Client: The target is RelE, an addiction module toxin from the Patescibacteria group, or possibly one domain of it. The site spans its N-terminal strand and the helices that follow.

The target sequence is MNLSYTPQAVKQIQKLPQAEKKKVIRKLELLVTDPKVGKPLKGELEGLYSLRAWPYRIIYKIKSSTIIIYSVAHRQSAYRK

My starting nanobody is QVQLQESGGGLVQPGGSLRLSCAASGFTFSLYDMYWVRQAPEKGLEWVSTIDLFGVAIYYKDSVKGRFTVSRDNAKNTLYLQMNSLKPEDAAQYYCAKSKYSFRFYGREIGSRGQGTQVTVSS

Backbone model:
């Protein structure tokens, strides 16, 4: 599976403390090998997935052979956009 | 100004190993996908490996899979290529290159490259 990032996701990952960034990177590595490991979202977020990297969530979409990372944010704000 | 300086090439026997380094400056290294490419005499430029800006998505040319390992250290602005089980067909000038655009495009849009480092494999 290929992996791409929105500009928002890049900024969010870059701003994380180093320990949290490493956790997120490990979860992204998991997505490359197992894209459907995250929880499918419903309602207005239908078509997206959420994968936990406590206290953050990775919001992503699977399109063809590509995983698109939309955002990486604290659980309380992960679904804002 | 973008600068990429490759090093670590040399002469090795078949089956040997080399570790290439690429020191980067003049751009924000951590925002770019990076590539290794190579060129043998009288041949075109051949893609070898891609590593994304976070070191997560990693791709290899089929003929080097399992033998080569690409990595990066964003804190040191350095790209690496560990080459094991080298074969005569791996002999080439090796270049590191940055992607043309930061994170906006999926694919192998190769931008600036360095001057290269020579890898020679002979028995």
């Amino acid at each position: 599976m290929n992996l791409s990032y929105t500009p928002q996701a890049v900024k969010q990952i870059q701003k994380l403390p180093q320990a949290e960034k490493k956790k997120v990177i490990r979860k992204l590595e998991l997505l490359v090998t197992d894209p459907k490991v995250g929880k499918p979202l419903k309602g207005e977020l239908e078509g997206l997935y959420s994968l936990r990297a406590w206290p953050y969530r990775i919001i992503y979409k699977i399109k063809s052979s590509t995983i698109i990372i939309y955002s990486v944010a604290h659980r309380q704000s992960a679904y804002r956009k | 100004q973008v600068q990429l300086q490759e090093s670590g090439g040399g002469l090795v026997q078949p089956g040997g190993s080399l570790r290439l380094s690429c020191a980067a400056s003049g751009f924000t290294f951590s925002l770019y996908d990076m590539y290794w490419v190579r060129q043998a005499p009288e041949k075109g430029l051949e893609w070898v490996s891609t590593i994304d800006l976070f070191g997560v998505a990693i791709y290899y040319k089929d003929s080097v899979k399992g033998r080569f390992t690409v990595s990066r250290d964003n804190a040191k602005n350095t790209l690496y290529l560990q080459m094991n089980s080298l074969k005569p067909e791996d002999a080439a000038q090796y270049y590191c290159a940055k992607s043309k655009y930061s994170f906006r495009f999926y694919g192998r849009e190769i931008g600036s490259r360095g001057q290269g480092t020579q890898v020679t494999v002979s028995s």

Consultant: Every structure here is modeled, so read each effect on binding as a prediction rather than a measurement. Residues are numbered sequentially along each chain, not by an antibody scheme.

Client: Does Y59→F, in CDR2, make the nanobody a weaker binder?

Consultant: Yes, it is predicted to be weaker. Y59 lies against target N2 and hydrogen bonds to the backbone of target L3. Phenylalanine keeps the ring without the hydroxyl, and the mutant has no reliable placement, which suggests that the hydroxyl matters.

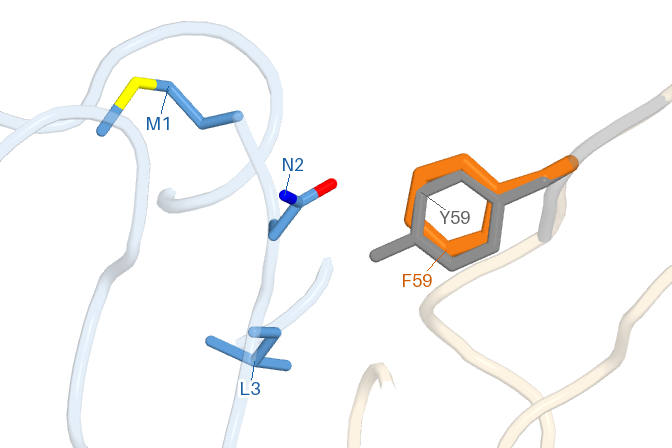
Y59→F overlaid on the parent pose, with the old side chain gray, the new one orange and target M1, N2 and L3 blue. Dashes in these pictures mark polar contacts in a single prediction; only those that persist from model to model count as bonds in the text.

Client: How would you describe the impact of Y106→T, in CDR3?

Consultant: Negative, by prediction. Y106 only grazes target L3, yet with threonine the model finds no convincing complex. So light a contact doesn't explain the loss.

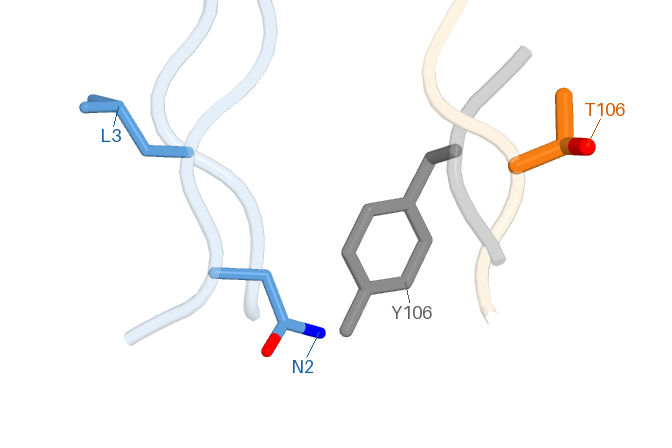
Y106→T overlaid on the parent pose, near target N2 and L3.

Client: Is it true that Y59→D would leave binding unaffected?

Consultant: No, predicted binding drops sharply. The mutant cannot be placed with confidence. Aspartate is short and charged, probably a poor substitute for a ring that covers target N2 and holds a hydroxyl out to target L3.

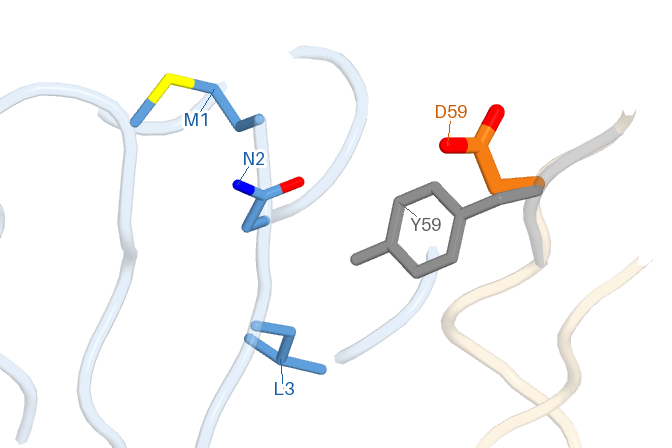
Y59→D overlaid on the parent pose, near target M1, N2 and L3.

Client: Give a verdict on F54→Y, in CDR2: tighter, looser or the same?

Consultant: Much looser, as modeled. F54 nestles among target Y5, V10, I13 and Q14, while the mutant has no dependable pose. Burying a hydroxyl in this largely nonpolar patch may be costly.

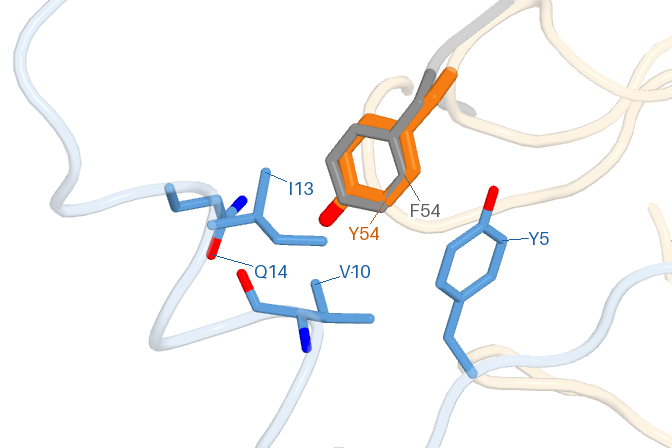
F54→Y with target Y5, V10, I13 and Q14.

Client: Does D33→T, in CDR1, weaken binding?

Consultant: No, predicted binding is far stronger, and this becomes the parent sequence. Neither residue keeps steady contact with the target, but the pose shifts. Binder V56 gains packing against target K22, binder Y59 hydrogen bonds to target E29, and binder F103 pairs its backbone with that of target Y5. Meanwhile binder S30 loses its backbone hydrogen bond to target Q14, and binder D52 loses its bond and packing with target Y5. The effect looks indirect: removing a charge may let the loops settle differently.

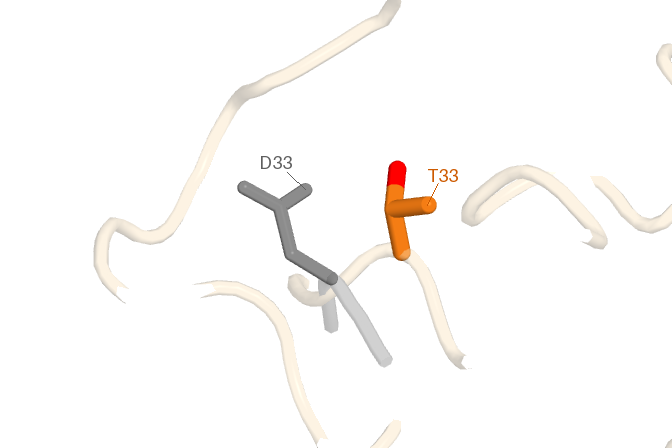
D33→T, with no target residue close enough to draw.

Client: What impact does F105→V have, in CDR3?

Consultant: A strongly negative one, in the model. In the new parent, F105 makes a backbone hydrogen bond with target L3 and fits against target L3, Y5, I25, L28, E29 and V32. Valine gives no trustworthy pose and is probably too small to fill this space between strand and helix.

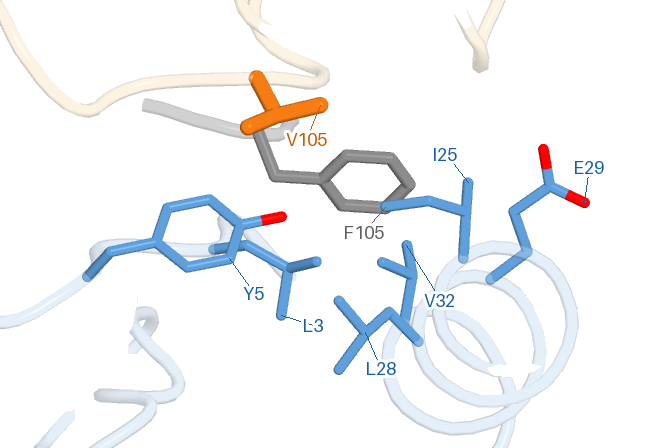
F105→V with target L3, Y5, I25, L28, E29 and V32.

Client: Would V56→Q, in CDR2, leave binding as it is?

Consultant: No, expected binding falls steeply. V56 rests against target K21, K22 and I25, and the mutant's placement is uncertain. Lysines have nonpolar stems, so this surface may suit a compact hydrophobic residue better than a longer, polar one.

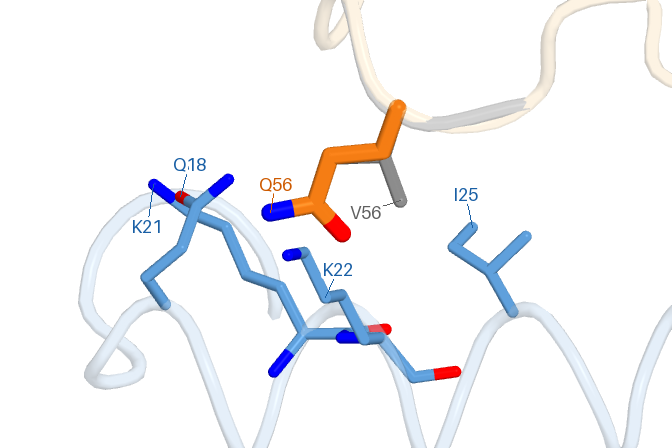
V56→Q overlaid on the parent pose, near target Q18, K21, K22 and I25.

Client: Tighter, looser or the same for L53→F, also in CDR2?

Consultant: Far looser, by prediction. L53 sits against target Y5 and V10, whereas phenylalanine yields no credible complex. Both are hydrophobic, so the ring's size or shape is the likely problem.

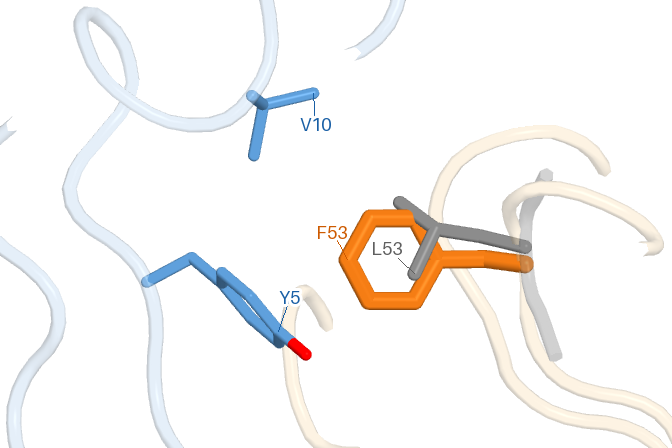
L53→F with target Y5 and V10.

Client: Does F105→Y make a weaker binder?

Consultant: Yes, much weaker in the model. Tyrosine keeps the backbone bond to target L3 and most of the packing, and adds a hydrogen bond to target E29, but loses target L28 and V32. The new polar contact apparently cannot repay the lost hydrophobic fit.

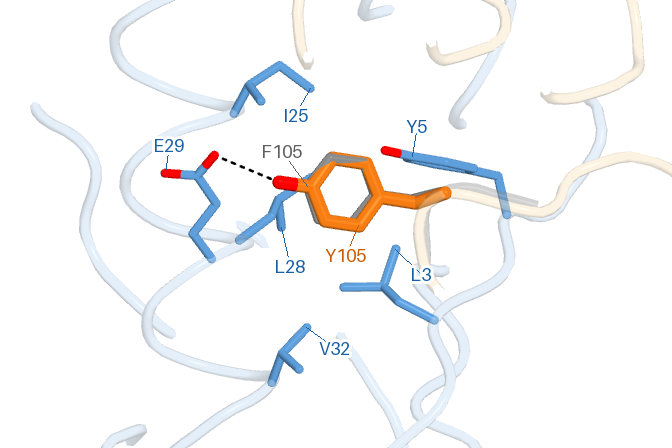
F105→Y with target L3, Y5, I25, L28, E29 and V32.

Client: How would you describe the effect of F105→L?

Consultant: Strongly negative, as computed. Of the phenylalanine's partners, leucine retains only target E29, and the backbone bond to target L3 disappears. Binder F103 also loses its backbone bond to target Y5 and its packing against target P7. The ring at 105 seems to help hold this stretch of CDR3 along the target strand.

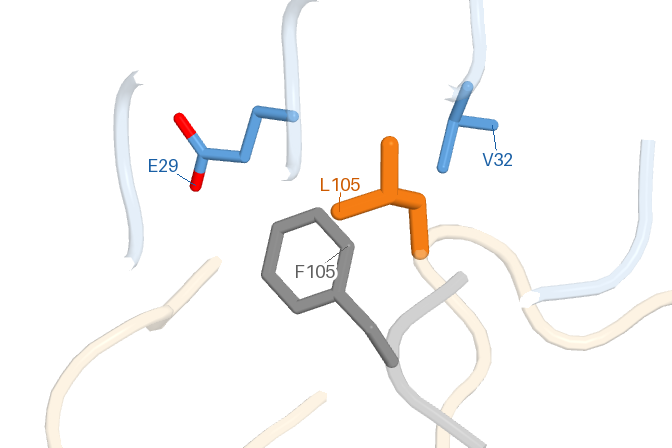
F105→L near target E29 and V32, with the parent overlaid on the mutant's pose.

Client: Is binding unaffected by F103→W, in CDR3?

Consultant: No, it is predicted to drop. Tryptophan preserves the backbone bond to target Y5 and the contacts with target P7 and V10, but no longer packs against Y5. The larger ring may fit less snugly.

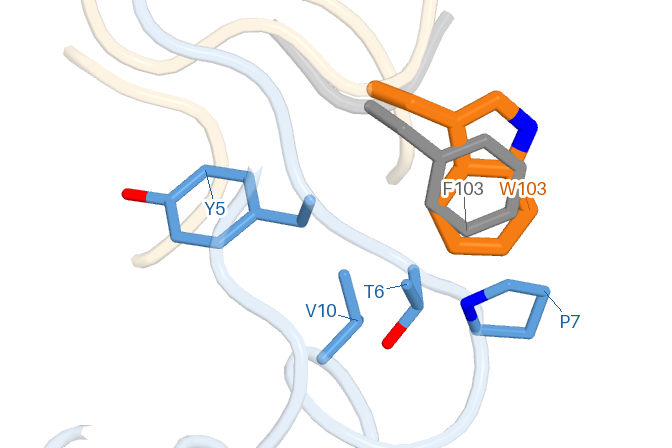
F103→W with target Y5, T6, P7 and V10.

Client: What is your verdict on F54→L?

Consultant: Much looser predicted binding. In this parent, F54 touches target Y5, V10, I13, Q14 and I25. Leucine loses V10 and I25, suggesting that it lacks the breadth to span the patch.

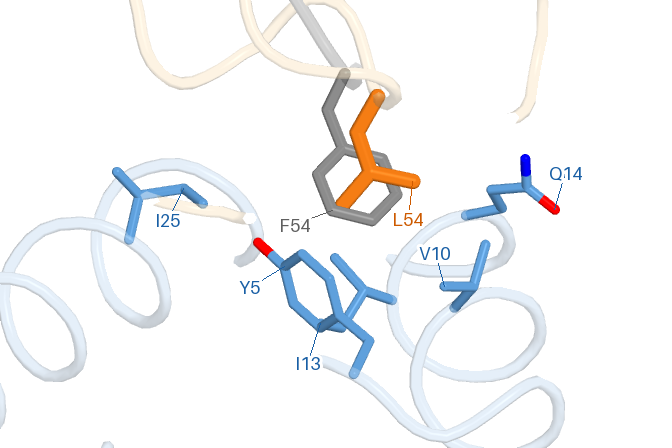
F54→L with target Y5, V10, I13, Q14 and I25.

Client: Is the nanobody a weaker binder with Y59→L?

Consultant: Yes, it is expected to be far weaker. Y59 now hydrogen bonds to target E29, which a leucine side chain cannot do, and no reliable pose emerges. As with the earlier replacements, the loss may reflect a need for a hydroxyl at tyrosine's reach.

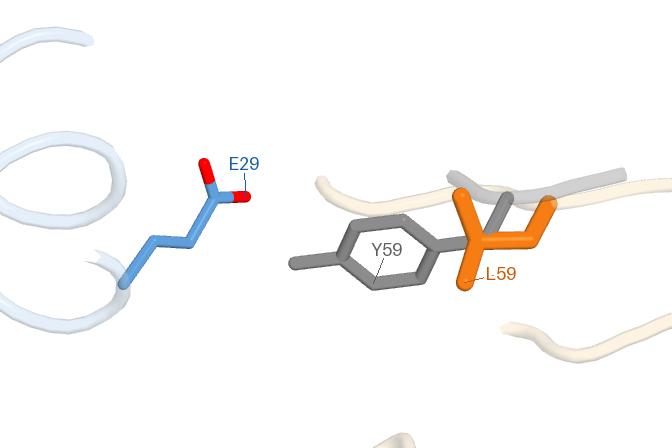
Y59→L with target E29.

Client: What is the impact of A57→R, in CDR2?

Consultant: Very negative, by prediction. A57 just brushes target I25 and E29. Arginine could in principle pair with that glutamate, but the model cannot settle on a complex. There may be too little room for a long side chain.

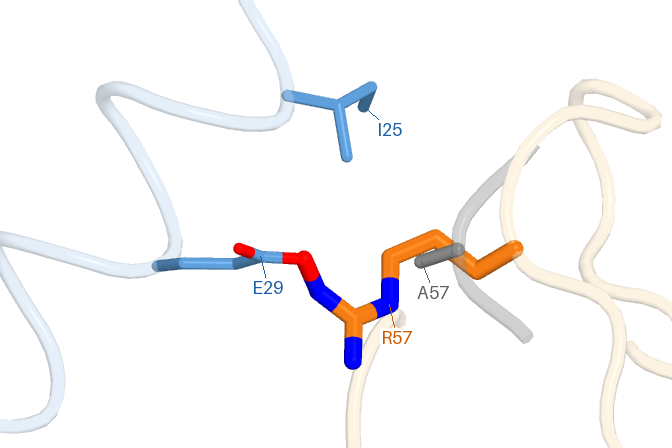
A57→R with target I25 and E29.

Client: Is it true that F103→Y would make no difference?

Consultant: No, predicted binding rises, and the parent sequence now carries D33→T + F103→Y. Like phenylalanine, tyrosine pairs its backbone with target Y5 and lies against target Y5, P7 and V10. The hydroxyl is accommodated, but these unchanged contacts don't explain the gain.

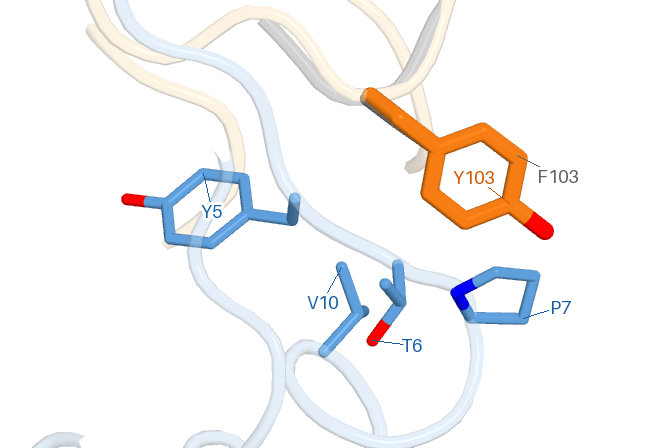
F103→Y with target Y5, T6, P7 and V10.

Client: On this new parent, is F54→L tighter, looser or the same?

Consultant: Again far looser, as modeled. Leucine keeps target Y5 and I13 but gives up target V10 and Q14. Binder F105 also loses target E29 and V32, so a poorer fit in CDR2 appears to spread to CDR3.

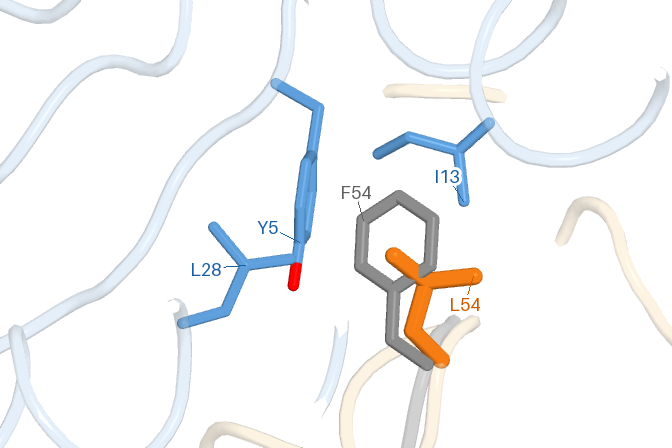
F54→L near target Y5, I13 and L28, with the parent overlaid on the mutant's pose.

Client: Does F54→A weaken binding?

Consultant: Yes, greatly, according to the prediction. The mutant has no convincing placement. A methyl group presumably leaves empty most of the space that the ring fills beside target Y5, V10, I13 and Q14.

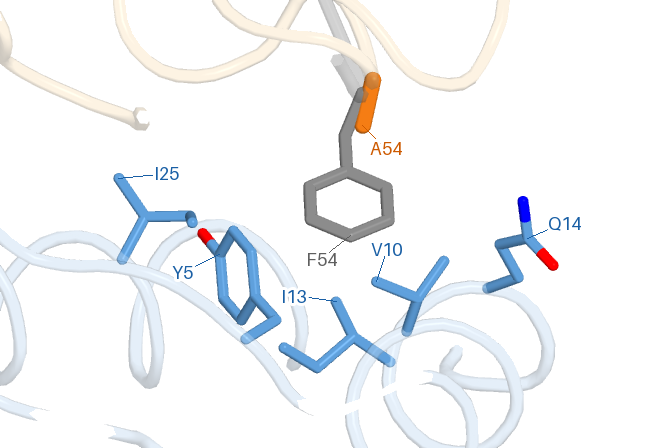
F54→A overlaid on the parent pose, near target Y5, V10, I13, Q14 and I25.

Client: How would you describe the impact of L31→W, in CDR1?

Consultant: Negligible, as computed, so the parent sequence stays. L31 only skims target V10, and tryptophan makes no lasting contact. This position probably lies at the rim, where extra bulk costs and adds little.

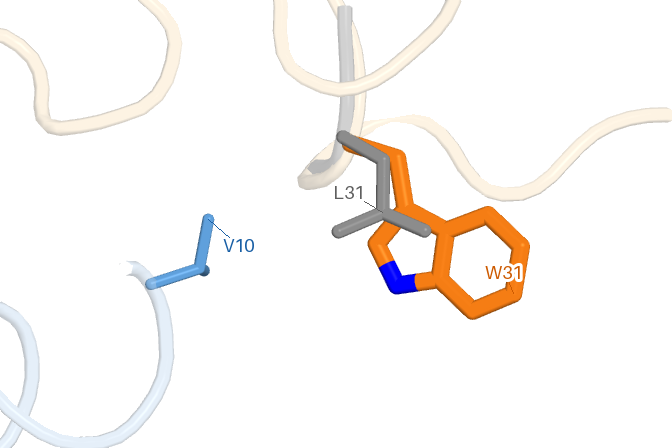
L31→W with target V10.

Client: Would Y103→I leave binding unaffected?

Consultant: No, modeled binding drops sharply. Y103 lies across target Y5, P7 and V10 and bonds to the Y5 backbone, while isoleucine leaves the pose unresolved. Phenylalanine, tyrosine and tryptophan all keep that bond, so a flat ring seems to suit this surface better than a branched chain.

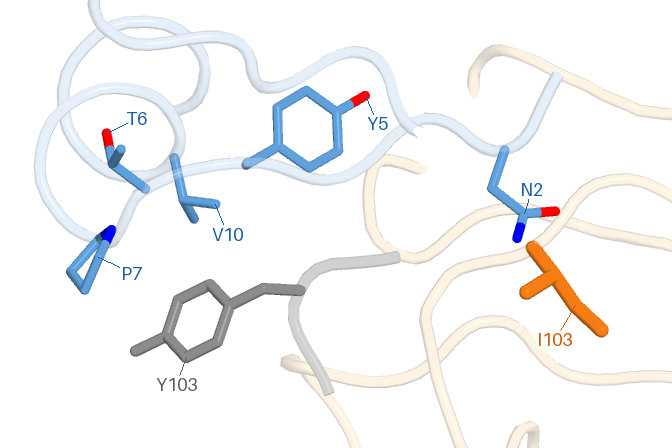
Y103→I overlaid on the parent pose, near target N2, Y5, T6, P7 and V10.

Client: Which design comes out best overall?

Consultant: The one with D33→T + F103→Y. It ranks far above the start in predicted binding, with D33→T giving the larger step, though confidence in its modeled interface is only moderate.

Its sequence is QVQLQESGGGLVQPGGSLRLSCAASGFTFSLYTMYWVRQAPEKGLEWVSTIDLFGVAIYYKDSVKGRFTVSRDNAKNTLYLQMNSLKPEDAAQYYCAKSKYSYRFYGREIGSRGQGTQVTVSS

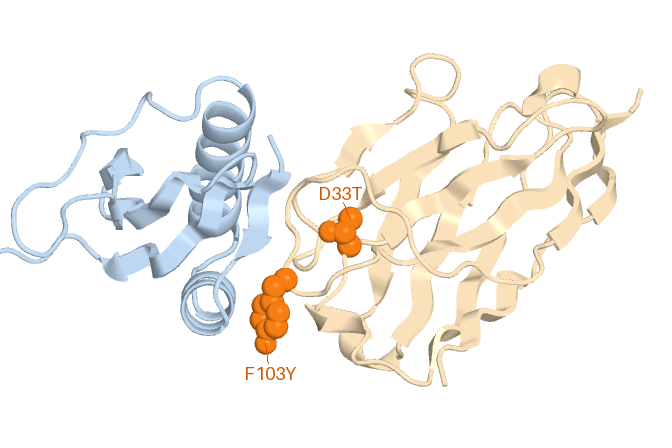
The final complex, with the target pale blue, the binder pale orange and the side chains from D33→T + F103→Y as orange spheres.

Client: So what does this target want from a binder?

Consultant: The predictions favor a CDR3 that runs along the target's N-terminal strand, with backbone hydrogen bonds from binder Y103 to target Y5 and from binder F105 and Y106 to target L3. At binder position 103 they favor a ring, tyrosine first, then phenylalanine, then tryptophan. At 105 they favor phenylalanine, reaching across to target I25, L28 and V32, and at 106 tyrosine does better than threonine in the starting design.

In CDR2 they favor L53 against target Y5 and V10, F54 spanning those residues and target I13 and Q14, a compact V56 by target K21, K22 and I25, and Y59 offering its hydroxyl to target E29. Away from direct contact, threonine is much preferred to aspartate at binder position 33.

In the binder, they argue against shrinking F54 or F105 or adding a hydroxyl to either, against a ring at 53, against long polar or charged side chains at 56 and 57, and against giving up the tyrosine at 59 or the aromatic ring at 103.